Researcher: The target is the PTS EIIA type-2 domain-containing protein from Gammaproteobacteria bacterium SG8_31.

Target sequence: MDIASIIEPSRVLRNVEARSKKHALDILSEMIAGADENLSQGEVFDSLIGREKVGCTAMPGGVAIPHGCIDGIDKIIGAFVKLGEPVDYDTPDEGPVDLMFAVVLPKSPGTDRKACLREIASMFEQPSFLRMLRNARSSRALYDMIKAQMTPQSASA

Starting minibinder: RRRRRRIYERRFRRYVEIRREYDEGGSSLSPEEREDAEIFFYFFEIFLRKYRPEFEEFLREERRR

Structure prediction before any mutation:
């Protein structure tokens, strides 16, 4: 699966101001909805919030991977934000979240949603990558870093 | 500390509920519902990297009723 194709420069932003977890999800929902004329921000938001209520998508290190499934799309659509100030995410060991990679996925049987989310999560488990993202000085730098990380590396290296 | 303990015990209870439904659901779960549960289990395992002992103690206490 080529997960590098699920983001575009317009869907990666630095220094995003959000007042809360819900506000951050709303911002990400607008970014995702912009990728498809048939998606509304409300539809995306409802999908992301619905999944969050089942069980929080936060990871150690101030990261969250909000996600949801949407009928009627045929491609995986992602968006990423680095928040200017972290938001409370009910993370019992570390405090708030400032790195969020939101993903909406087709419901079609041909989409391996589990594999996609595992690849994204494994990328954000790496502390050196998180530090690099937090030190980025522009939204374009963030995009380039994420795209490079998502590109498969040779196993012979 | 009480807020932290409440948070992780709530996640533990959610896991137990979802695991039971997954194990007992058989053909009554759609393929999508099964995949959603499996994704939840994946993120729960990441969470458990720090809370495995607390989870095991929680399970022991639940067995005692």
């Amino acid at each position: 699966m080529d997960i590098a194709s699920i983001i575009e420069p317009s869907r990666v932003l630095r220094n995003v101001e959000a007042r809360s977890k819900k506000h951050a999800l709303d911002i990400l929902s607008e970014m995702i909805a912009g990728a498809d004329e048939n998606l509304s921000q409300g539809e995306v938001f409802d999908s992301l919030i619905g999944r969050e209520k089942v069980g929080c998508t936060a990871m150690p290190g101030g990261v969250a991977i909000p996600h949801g499934c949407i009928d009627g799309i045929d491609k995986i659509i992602g968006a990423f934000v680095k928040l200017g100030e972290p938001v409370d995410y009910d993370t019992p060991d570390e405090g708030p979240v400032d790195l969020m990679f939101a993903v909406v996925l087709p419901k079609s049987p041909g989409t391996d949603r589990k594999a996609c989310l595992r690849e994204i999560a494994s990328m954000f488990e790496q502390p050196s990558f998180l530090r690099m993202l937090r030190n980025a000085r522009s939204s374009r730098a963030l995009y380039d870093m994420i795209k490079a990380q998502m590109t498969p590396q040779s196993a012979s290296a | 500390r009480r807020r932290r303990r409440r948070i992780y015990e709530r996640r533990f209870r959610r896991y137990v509920e979802i695991r039971r439904e997954y194990d007992e659901g058989g053909s009554s779960l759609s393929p999508e519902e099964r995949e959603d549960a499996e994704i939840f289990f994946y993120f729960f395992e990441i969470f458990l990297r720090k809370y495995r002992p607390e989870f095991e103690e929680f399970l022991r206490e639940e067995r005692r009723r």

Modeller: Every structure and effect here is computed, not measured.

Researcher: Tell me if R4E, E35L and F47L together compromise binding.

Modeller: Yes, predicted binding is compromised. In the starting design, binder Arg4 and Phe47 rest against target Pro92, while Glu35 forms a salt bridge with target Arg113 and hydrogen bonds to the backbone there. Leucine can make neither of those side-chain interactions, which may matter, but the variant has no reliable placement to inspect. The start remains the reference.

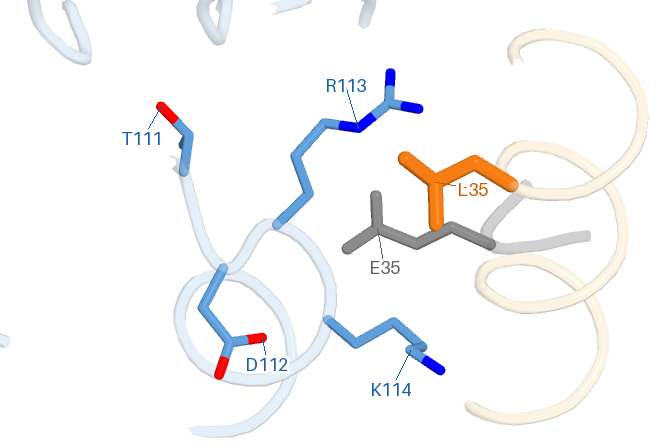
E35L beside target Asp112, Arg113 and Lys114, with the old side chain gray, the new one orange and target residues blue. Throughout, dashed lines are the polar contacts of just the one model drawn; a bond that most other predictions lack is treated as absent in the text.

Researcher: Is a design with R2S, E32F and K50V something I'd regret ordering, binding-wise?

Modeller: No, predicted binding improves greatly, and this becomes the reference. On the binder's second helix, Phe32 keeps the glutamate's contacts with target Lys107 and Arg113 and adds Cys69, plausibly because a ring covers their nonpolar parts well. Val50 gives up salt bridges to target Asp93 and Glu94 but touches the latter, and binder Arg4 and Tyr51 form new polar contacts with Asp93. Position 2 has no lasting contact either way. The credit belongs to the set.

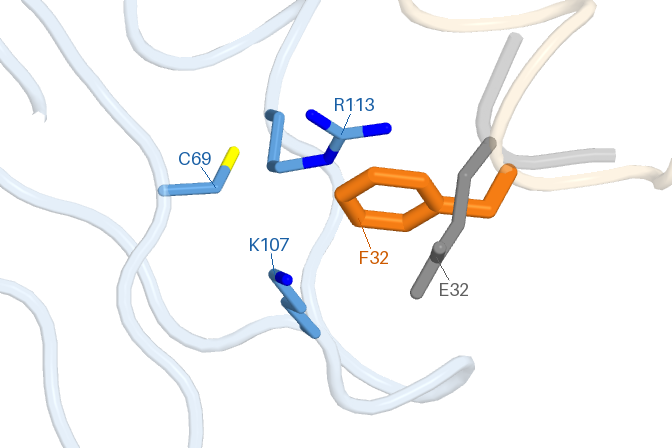
E32F with target Cys69, Lys107 and Arg113.

Researcher: Can R11I, E38D, I39W and R49K be regarded as beneficial for engaging the target?

Modeller: No, they are predicted to be highly detrimental, and no dependable complex emerges. In the reference, binder Ile39 nestles among target His67, Arg113, Lys114 and Leu117, where tryptophan may be too bulky. The other substitutions alter the binder's contact with target Cys56 and shorten its salt-bridging side chains facing Lys114 and Glu125.

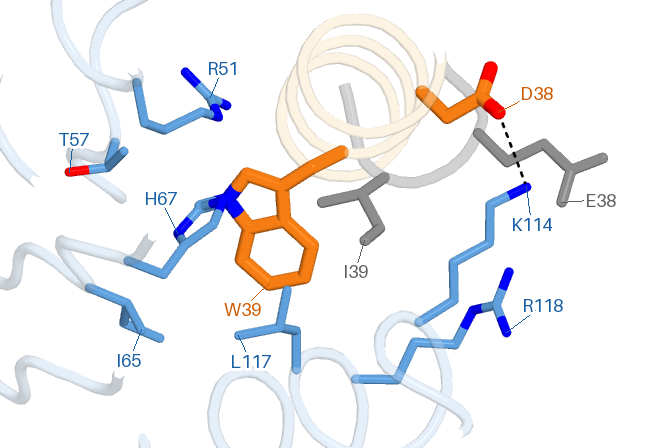
I39W and E38D near target His67, Lys114 and Leu117.

Researcher: Would R11E, R14A, D36E and Y42F be considered affinity-maturing?

Modeller: Yes, modelled affinity rises, making this the new reference. On the first helix, Glu11 touches target Gly55 and hydrogen bonds to the Cys56 backbone, where arginine only leaned on Cys56. Ala14 still meets target Val54, and binder Ile7 gains target Asp90 and Thr91, so this helix may sit more snugly. Phe42 keeps target Arg118 and Ala121 without a hydroxyl. The gain comes even though Glu36 loses the aspartate's salt bridge to target Arg113.

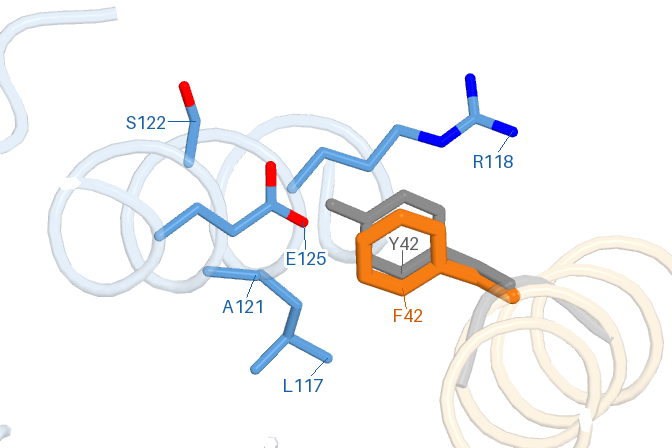
Y42F beside target Arg118 and Ala121.

Researcher: I was wondering whether E11W, A14F and Y51F make this a weaker binder.

Modeller: Yes, much weaker in the prediction. Trp11 still lies against target Gly55 and Cys56 but loses the backbone hydrogen bond, and Phe14 reaches only Val54, as alanine does. Phe51 keeps target Pro92 but, lacking a hydroxyl, loses the bond to Asp93. Binder Phe47 also leaves Pro92. Extra aromatic surface seems a poor trade for those polar contacts.

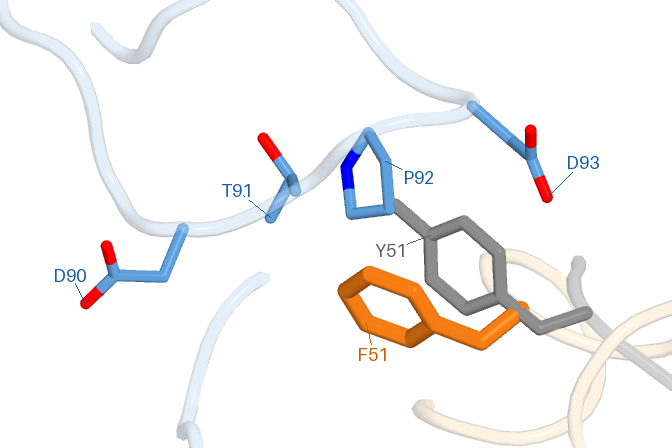
Y51F beside target Pro92 and Asp93.

Researcher: Summarise the binding consequence of V16L, A37V and E38M.

Modeller: Enhanced binding is predicted, and the design takes over as the reference. Met38 replaces a salt bridge to target Lys114 with nonpolar contact, which the lysine's long carbon chain can offer. Binder Arg4 regains a salt bridge to target Asp93. Positions 16 and 37 make no consistent target contact before or after, so the contacts cannot say what they contribute.

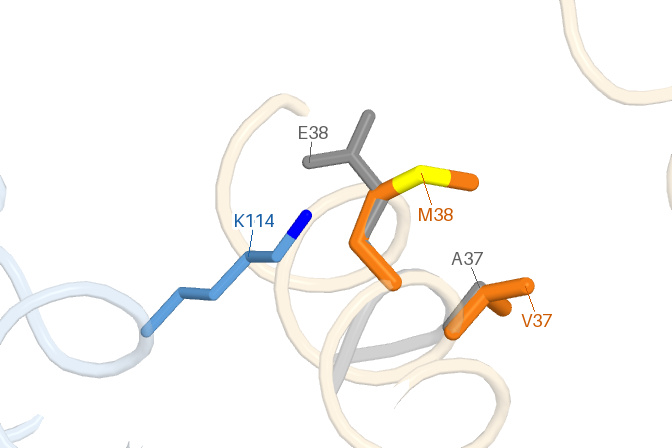
E38M and A37V with target Lys114.

Researcher: Tell me if E35K, I39T and F42Y compromise binding.

Modeller: Yes, severely, according to the prediction, which finds no trustworthy arrangement. Lys35 would put a positive charge where glutamate pairs with target Arg113, and Thr39 would offer target Leu117 a smaller, more polar neighbour. Tyr42 restores a residue that earlier references accommodate, so I suspect it less.

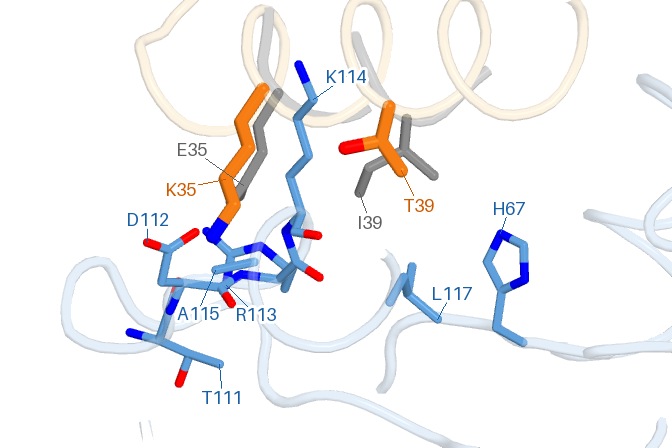
I39T and E35K, laid onto the reference's pose, near target His67, Arg113, Lys114 and Leu117.

Researcher: Would I regret ordering R3N, E11I and I18L?

Modeller: Probably; predicted binding gets worse. Binder Arg3 bridges to target Asp88 and Glu94 and hydrogen bonds to the Thr91 backbone, whereas the short, neutral asparagine holds none of them. Ile11 touches target Cys56 without the hydrogen bond, and Leu18 loses a faint contact with Val54. Binder Phe40, Phe43 and Phe47 gain Cys56, apparently without making up the loss.

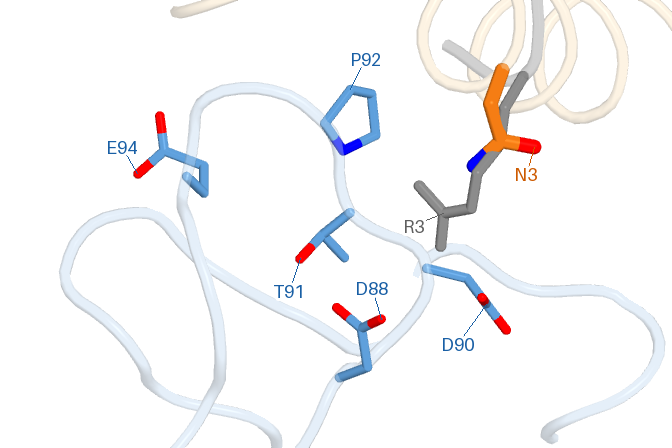
R3N near target Asp88, Thr91 and Glu94.

Researcher: Can R3N, F32L, E35Q and F47W be regarded as beneficial?

Modeller: No, the computed effect is strongly detrimental. Trp47 spreads beyond target Pro92 to neighbours including Met59 and Pro60, and bonds to the Ala58 backbone. However, Asn3 and Gln35 keep only hydrogen bonds to target Glu94 and Arg113 in place of salt bridges, and Leu32 loses Cys69. Broader contact at one position need not mean a better design.

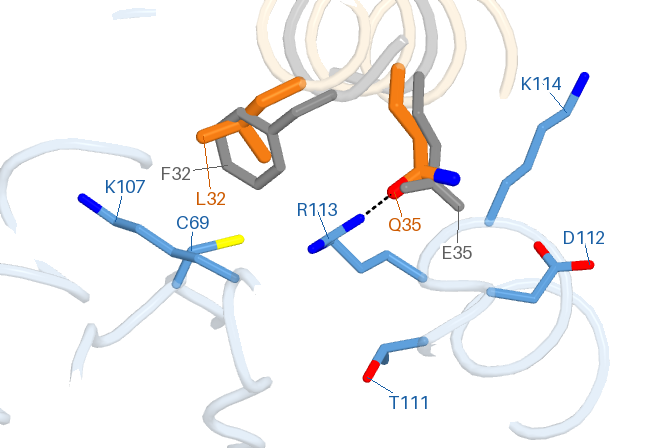
E35Q and F32L with target Cys69, Lys107 and Arg113.

Researcher: Would R3Y, I7N and F43L count as affinity-maturing?

Modeller: No, predicted affinity erodes sharply, and the binder's position is uncertain. In the reference, Phe43 fits against target Thr57, Ile65, His67 and Leu117, a largely nonpolar patch that leucine may underfill. Asn7 also makes the contact with target Pro92 polar, and Tyr3 removes the charge facing Asp88 and Glu94.

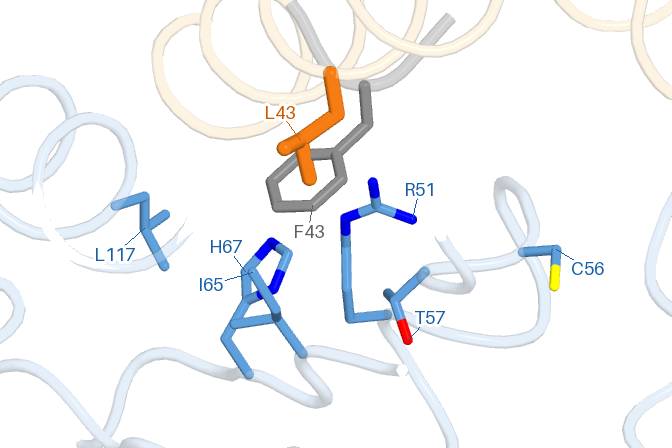
F43L among target Thr57, Ile65, His67 and Leu117.

Researcher: Might R3A, A14I and F43L make it a weaker binder?

Modeller: Yes, far weaker as modelled, again without a credible complex. Binder Ile7 is intact this time, so its loss is not needed for such a drop. Ile14 adds bulk beside target Val54, but the shared suspects are the missing Arg3 charge and Phe43 ring, which these designs cannot separate.

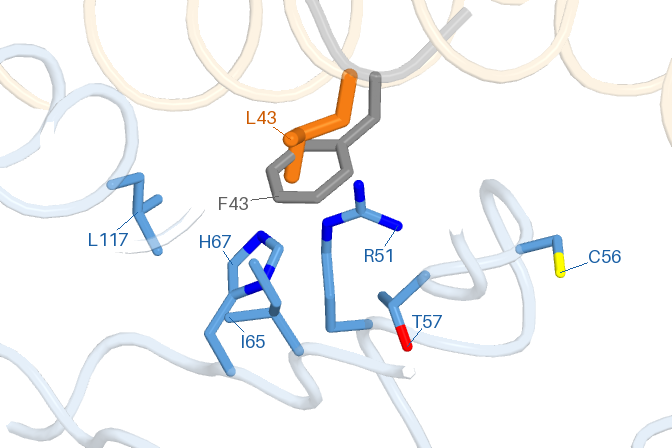
F43L with target Ile65, His67 and Leu117.

Researcher: Summarise the consequence of R3S, R4Q, I39Q and I46K.

Modeller: Greatly reduced binding is expected, with no well-defined docking. The binder gives up the arginines that pair with target Asp88, Asp93 and Glu94. It also puts an amide by target Leu117 and a charge by Met59, where isoleucines supply nonpolar contact. Either kind of change could be costly.

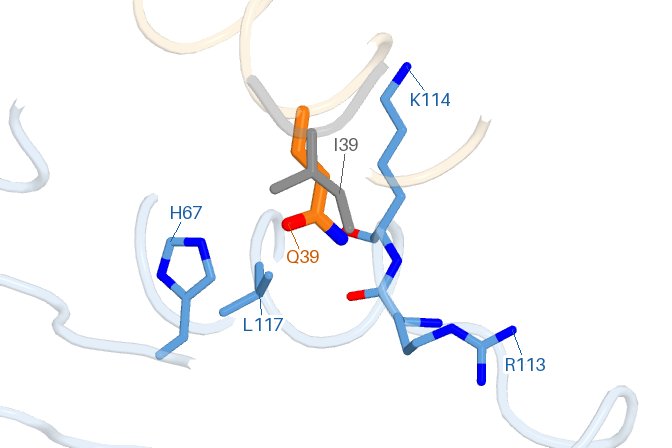
I39Q, laid onto the reference's pose, among target His67, Arg113, Lys114 and Leu117.

Researcher: Tell me if E35Q, M38F, I39T and I46L compromise binding.

Modeller: Yes, predicted binding suffers badly. Gln35 keeps the hydrogen bonds to the target backbone but loses the Arg113 salt bridge, which binder Glu36 now makes. Thr39 no longer reaches target His67, Phe38 only grazes Lys114, and Leu46 retains Met59. My inference is that modest losses add up around this target helix.

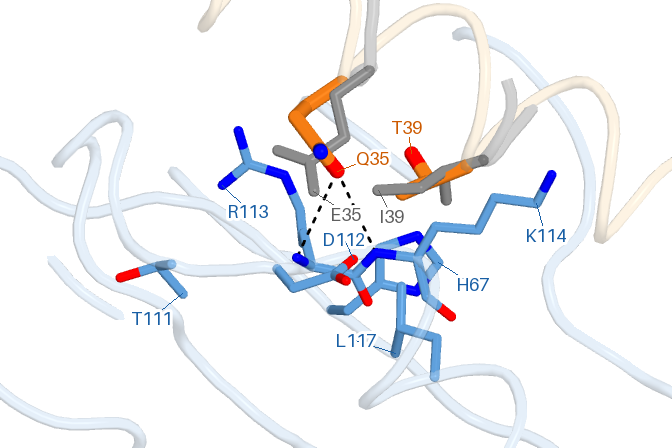
E35Q and I39T near target His67, Arg113 and Lys114.

Researcher: Is R3H with E35L and I39H an order I'd regret?

Modeller: Probably; computed binding is far worse, and the placement is too doubtful to read. Mostly neutral histidine is a poor stand-in for arginine beside target Asp88 and Glu94, and Leu35 cannot pair with Arg113. His39 brings a polar ring to a site that seems to prefer isoleucine's shape and nonpolar surface.

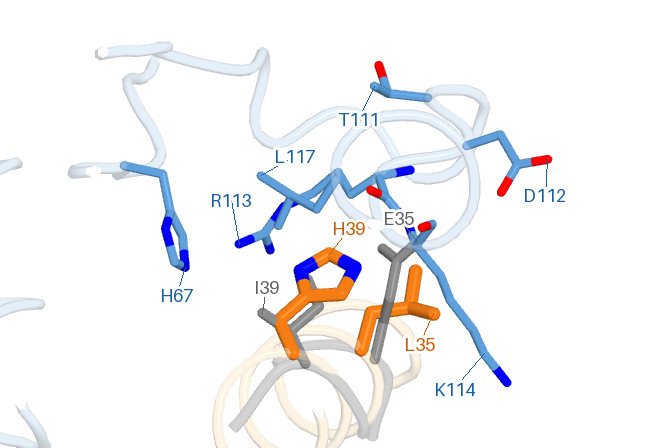
I39H and E35L near target His67, Arg113, Lys114 and Leu117.

Researcher: Can E11R, F40Y and V50K be regarded as beneficial?

Modeller: No, they are predicted to be very detrimental. Arg11 keeps target Cys56 but loses Gly55 and the backbone hydrogen bond. Tyr40 adds target Gly55 to its Val54 contact, while Lys50 only brushes Asp93 and Glu94, without recovering its original salt bridges. Binder Phe43 loses target Thr57. These small shifts do not fully explain so large a drop.

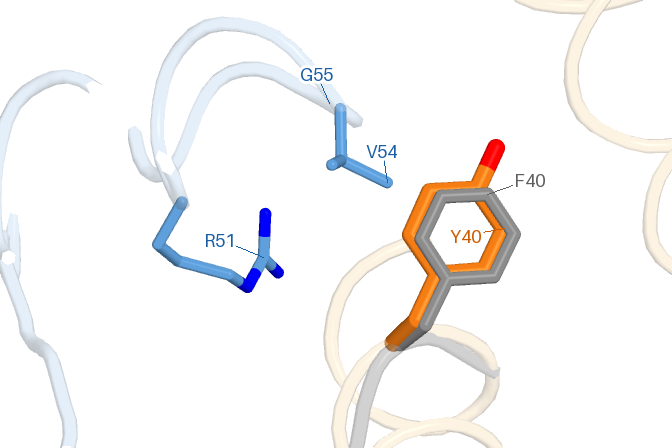
F40Y beside target Val54 and Gly55.

Researcher: Would I7R, I18R, E35H and F43Y be considered affinity-maturing?

Modeller: No, modelled affinity falls steeply, and no convincing binding geometry appears. Tyr43 would push a hydroxyl into the patch around target Ile65 and His67, and His35 removes the acid facing Arg113. The arginines replace nonpolar side chains near target Pro92 and Val54. Any of these could contribute.

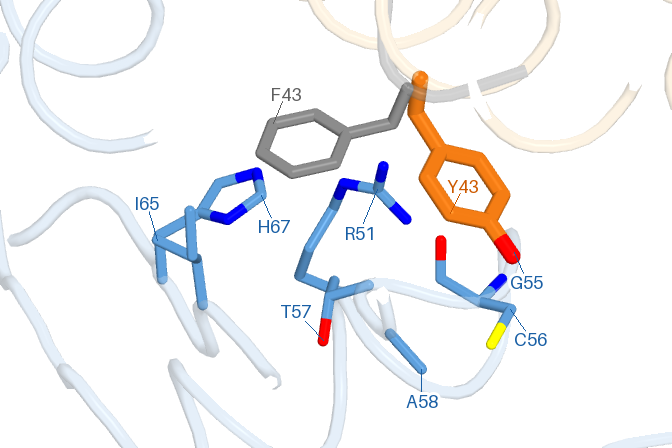
F43Y, laid onto the reference's pose, near target Thr57, Ile65 and His67.

Researcher: I was wondering whether R3N, I7Y and F47Y weaken the binder.

Modeller: Yes, it is predicted to be weaker. Asn3 loses the arginine's contacts, and Tyr7 keeps target Asp90 but not Thr91 or Pro92. Tyr47 trades Pro92 for target Cys56, and binder Tyr8 leaves Pro92 too, suggesting a looser hold on that loop.

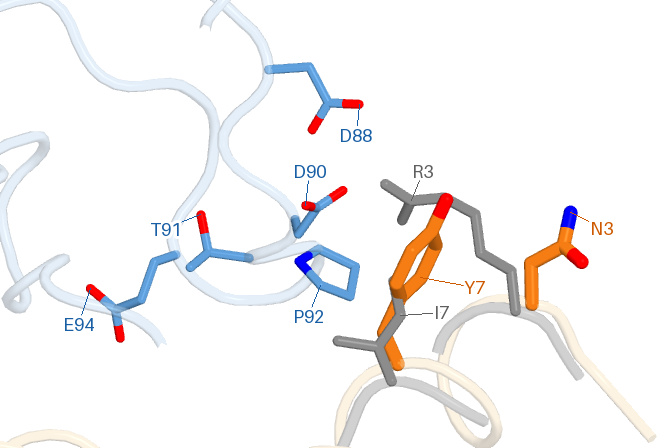
I7Y and R3N near target Asp88, Asp90, Pro92 and Glu94.

Researcher: Which design comes out best overall?

Modeller: The one carrying R2S, R11E, R14A, V16L, E32F, D36E, A37V, E38M, Y42F and K50V. Its interface is confidently modelled, and its predicted binding is far better than the start's.

Final sequence: RSRRRRIYEREFRAYLEIRREYDEGGSSLSPFEREEVMIFFFFFEIFLRVYRPEFEEFLREERRR

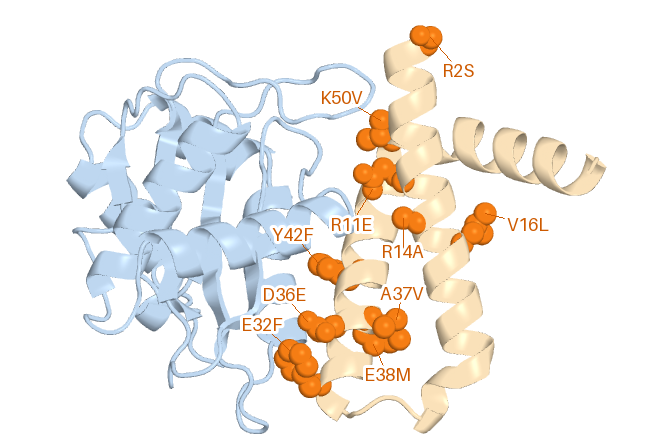
The final complex, target pale blue and binder pale orange, with side chains that differ from the start as orange spheres.

Researcher: What does this target want from a binder?

Modeller: Substitutions come in groups, so single-position preferences are inferences. The predictions favor a nonpolar centre, with binder Ile39 and Phe43 against target His67 and Leu117, flanked by Phe42 at Ala121, Ile46 at Met59 and Phe40 at Val54. Phe32 and Met38 suit the carbon chains of target Lys107 and Lys114.

Around that centre they favor matched charges: binder Glu35 for target Arg113, Arg49 for Glu125, and Arg3 and Arg4 for the acidic loop from Asp88 to Glu94. Binder Ile7, Tyr8, Phe47 and Tyr51 cover that loop's Pro92, while Tyr51 and Glu11 hydrogen bond to target Asp93 and the Cys56 backbone.

They argue against removing the charge at binder positions 3 or 35, resizing or adding polarity at 7, 39 or 43, and trading hydrogen bonds for bulk. Salt bridges at 36, 38 and 50 appear dispensable, since designs lose them while improving in predicted binding.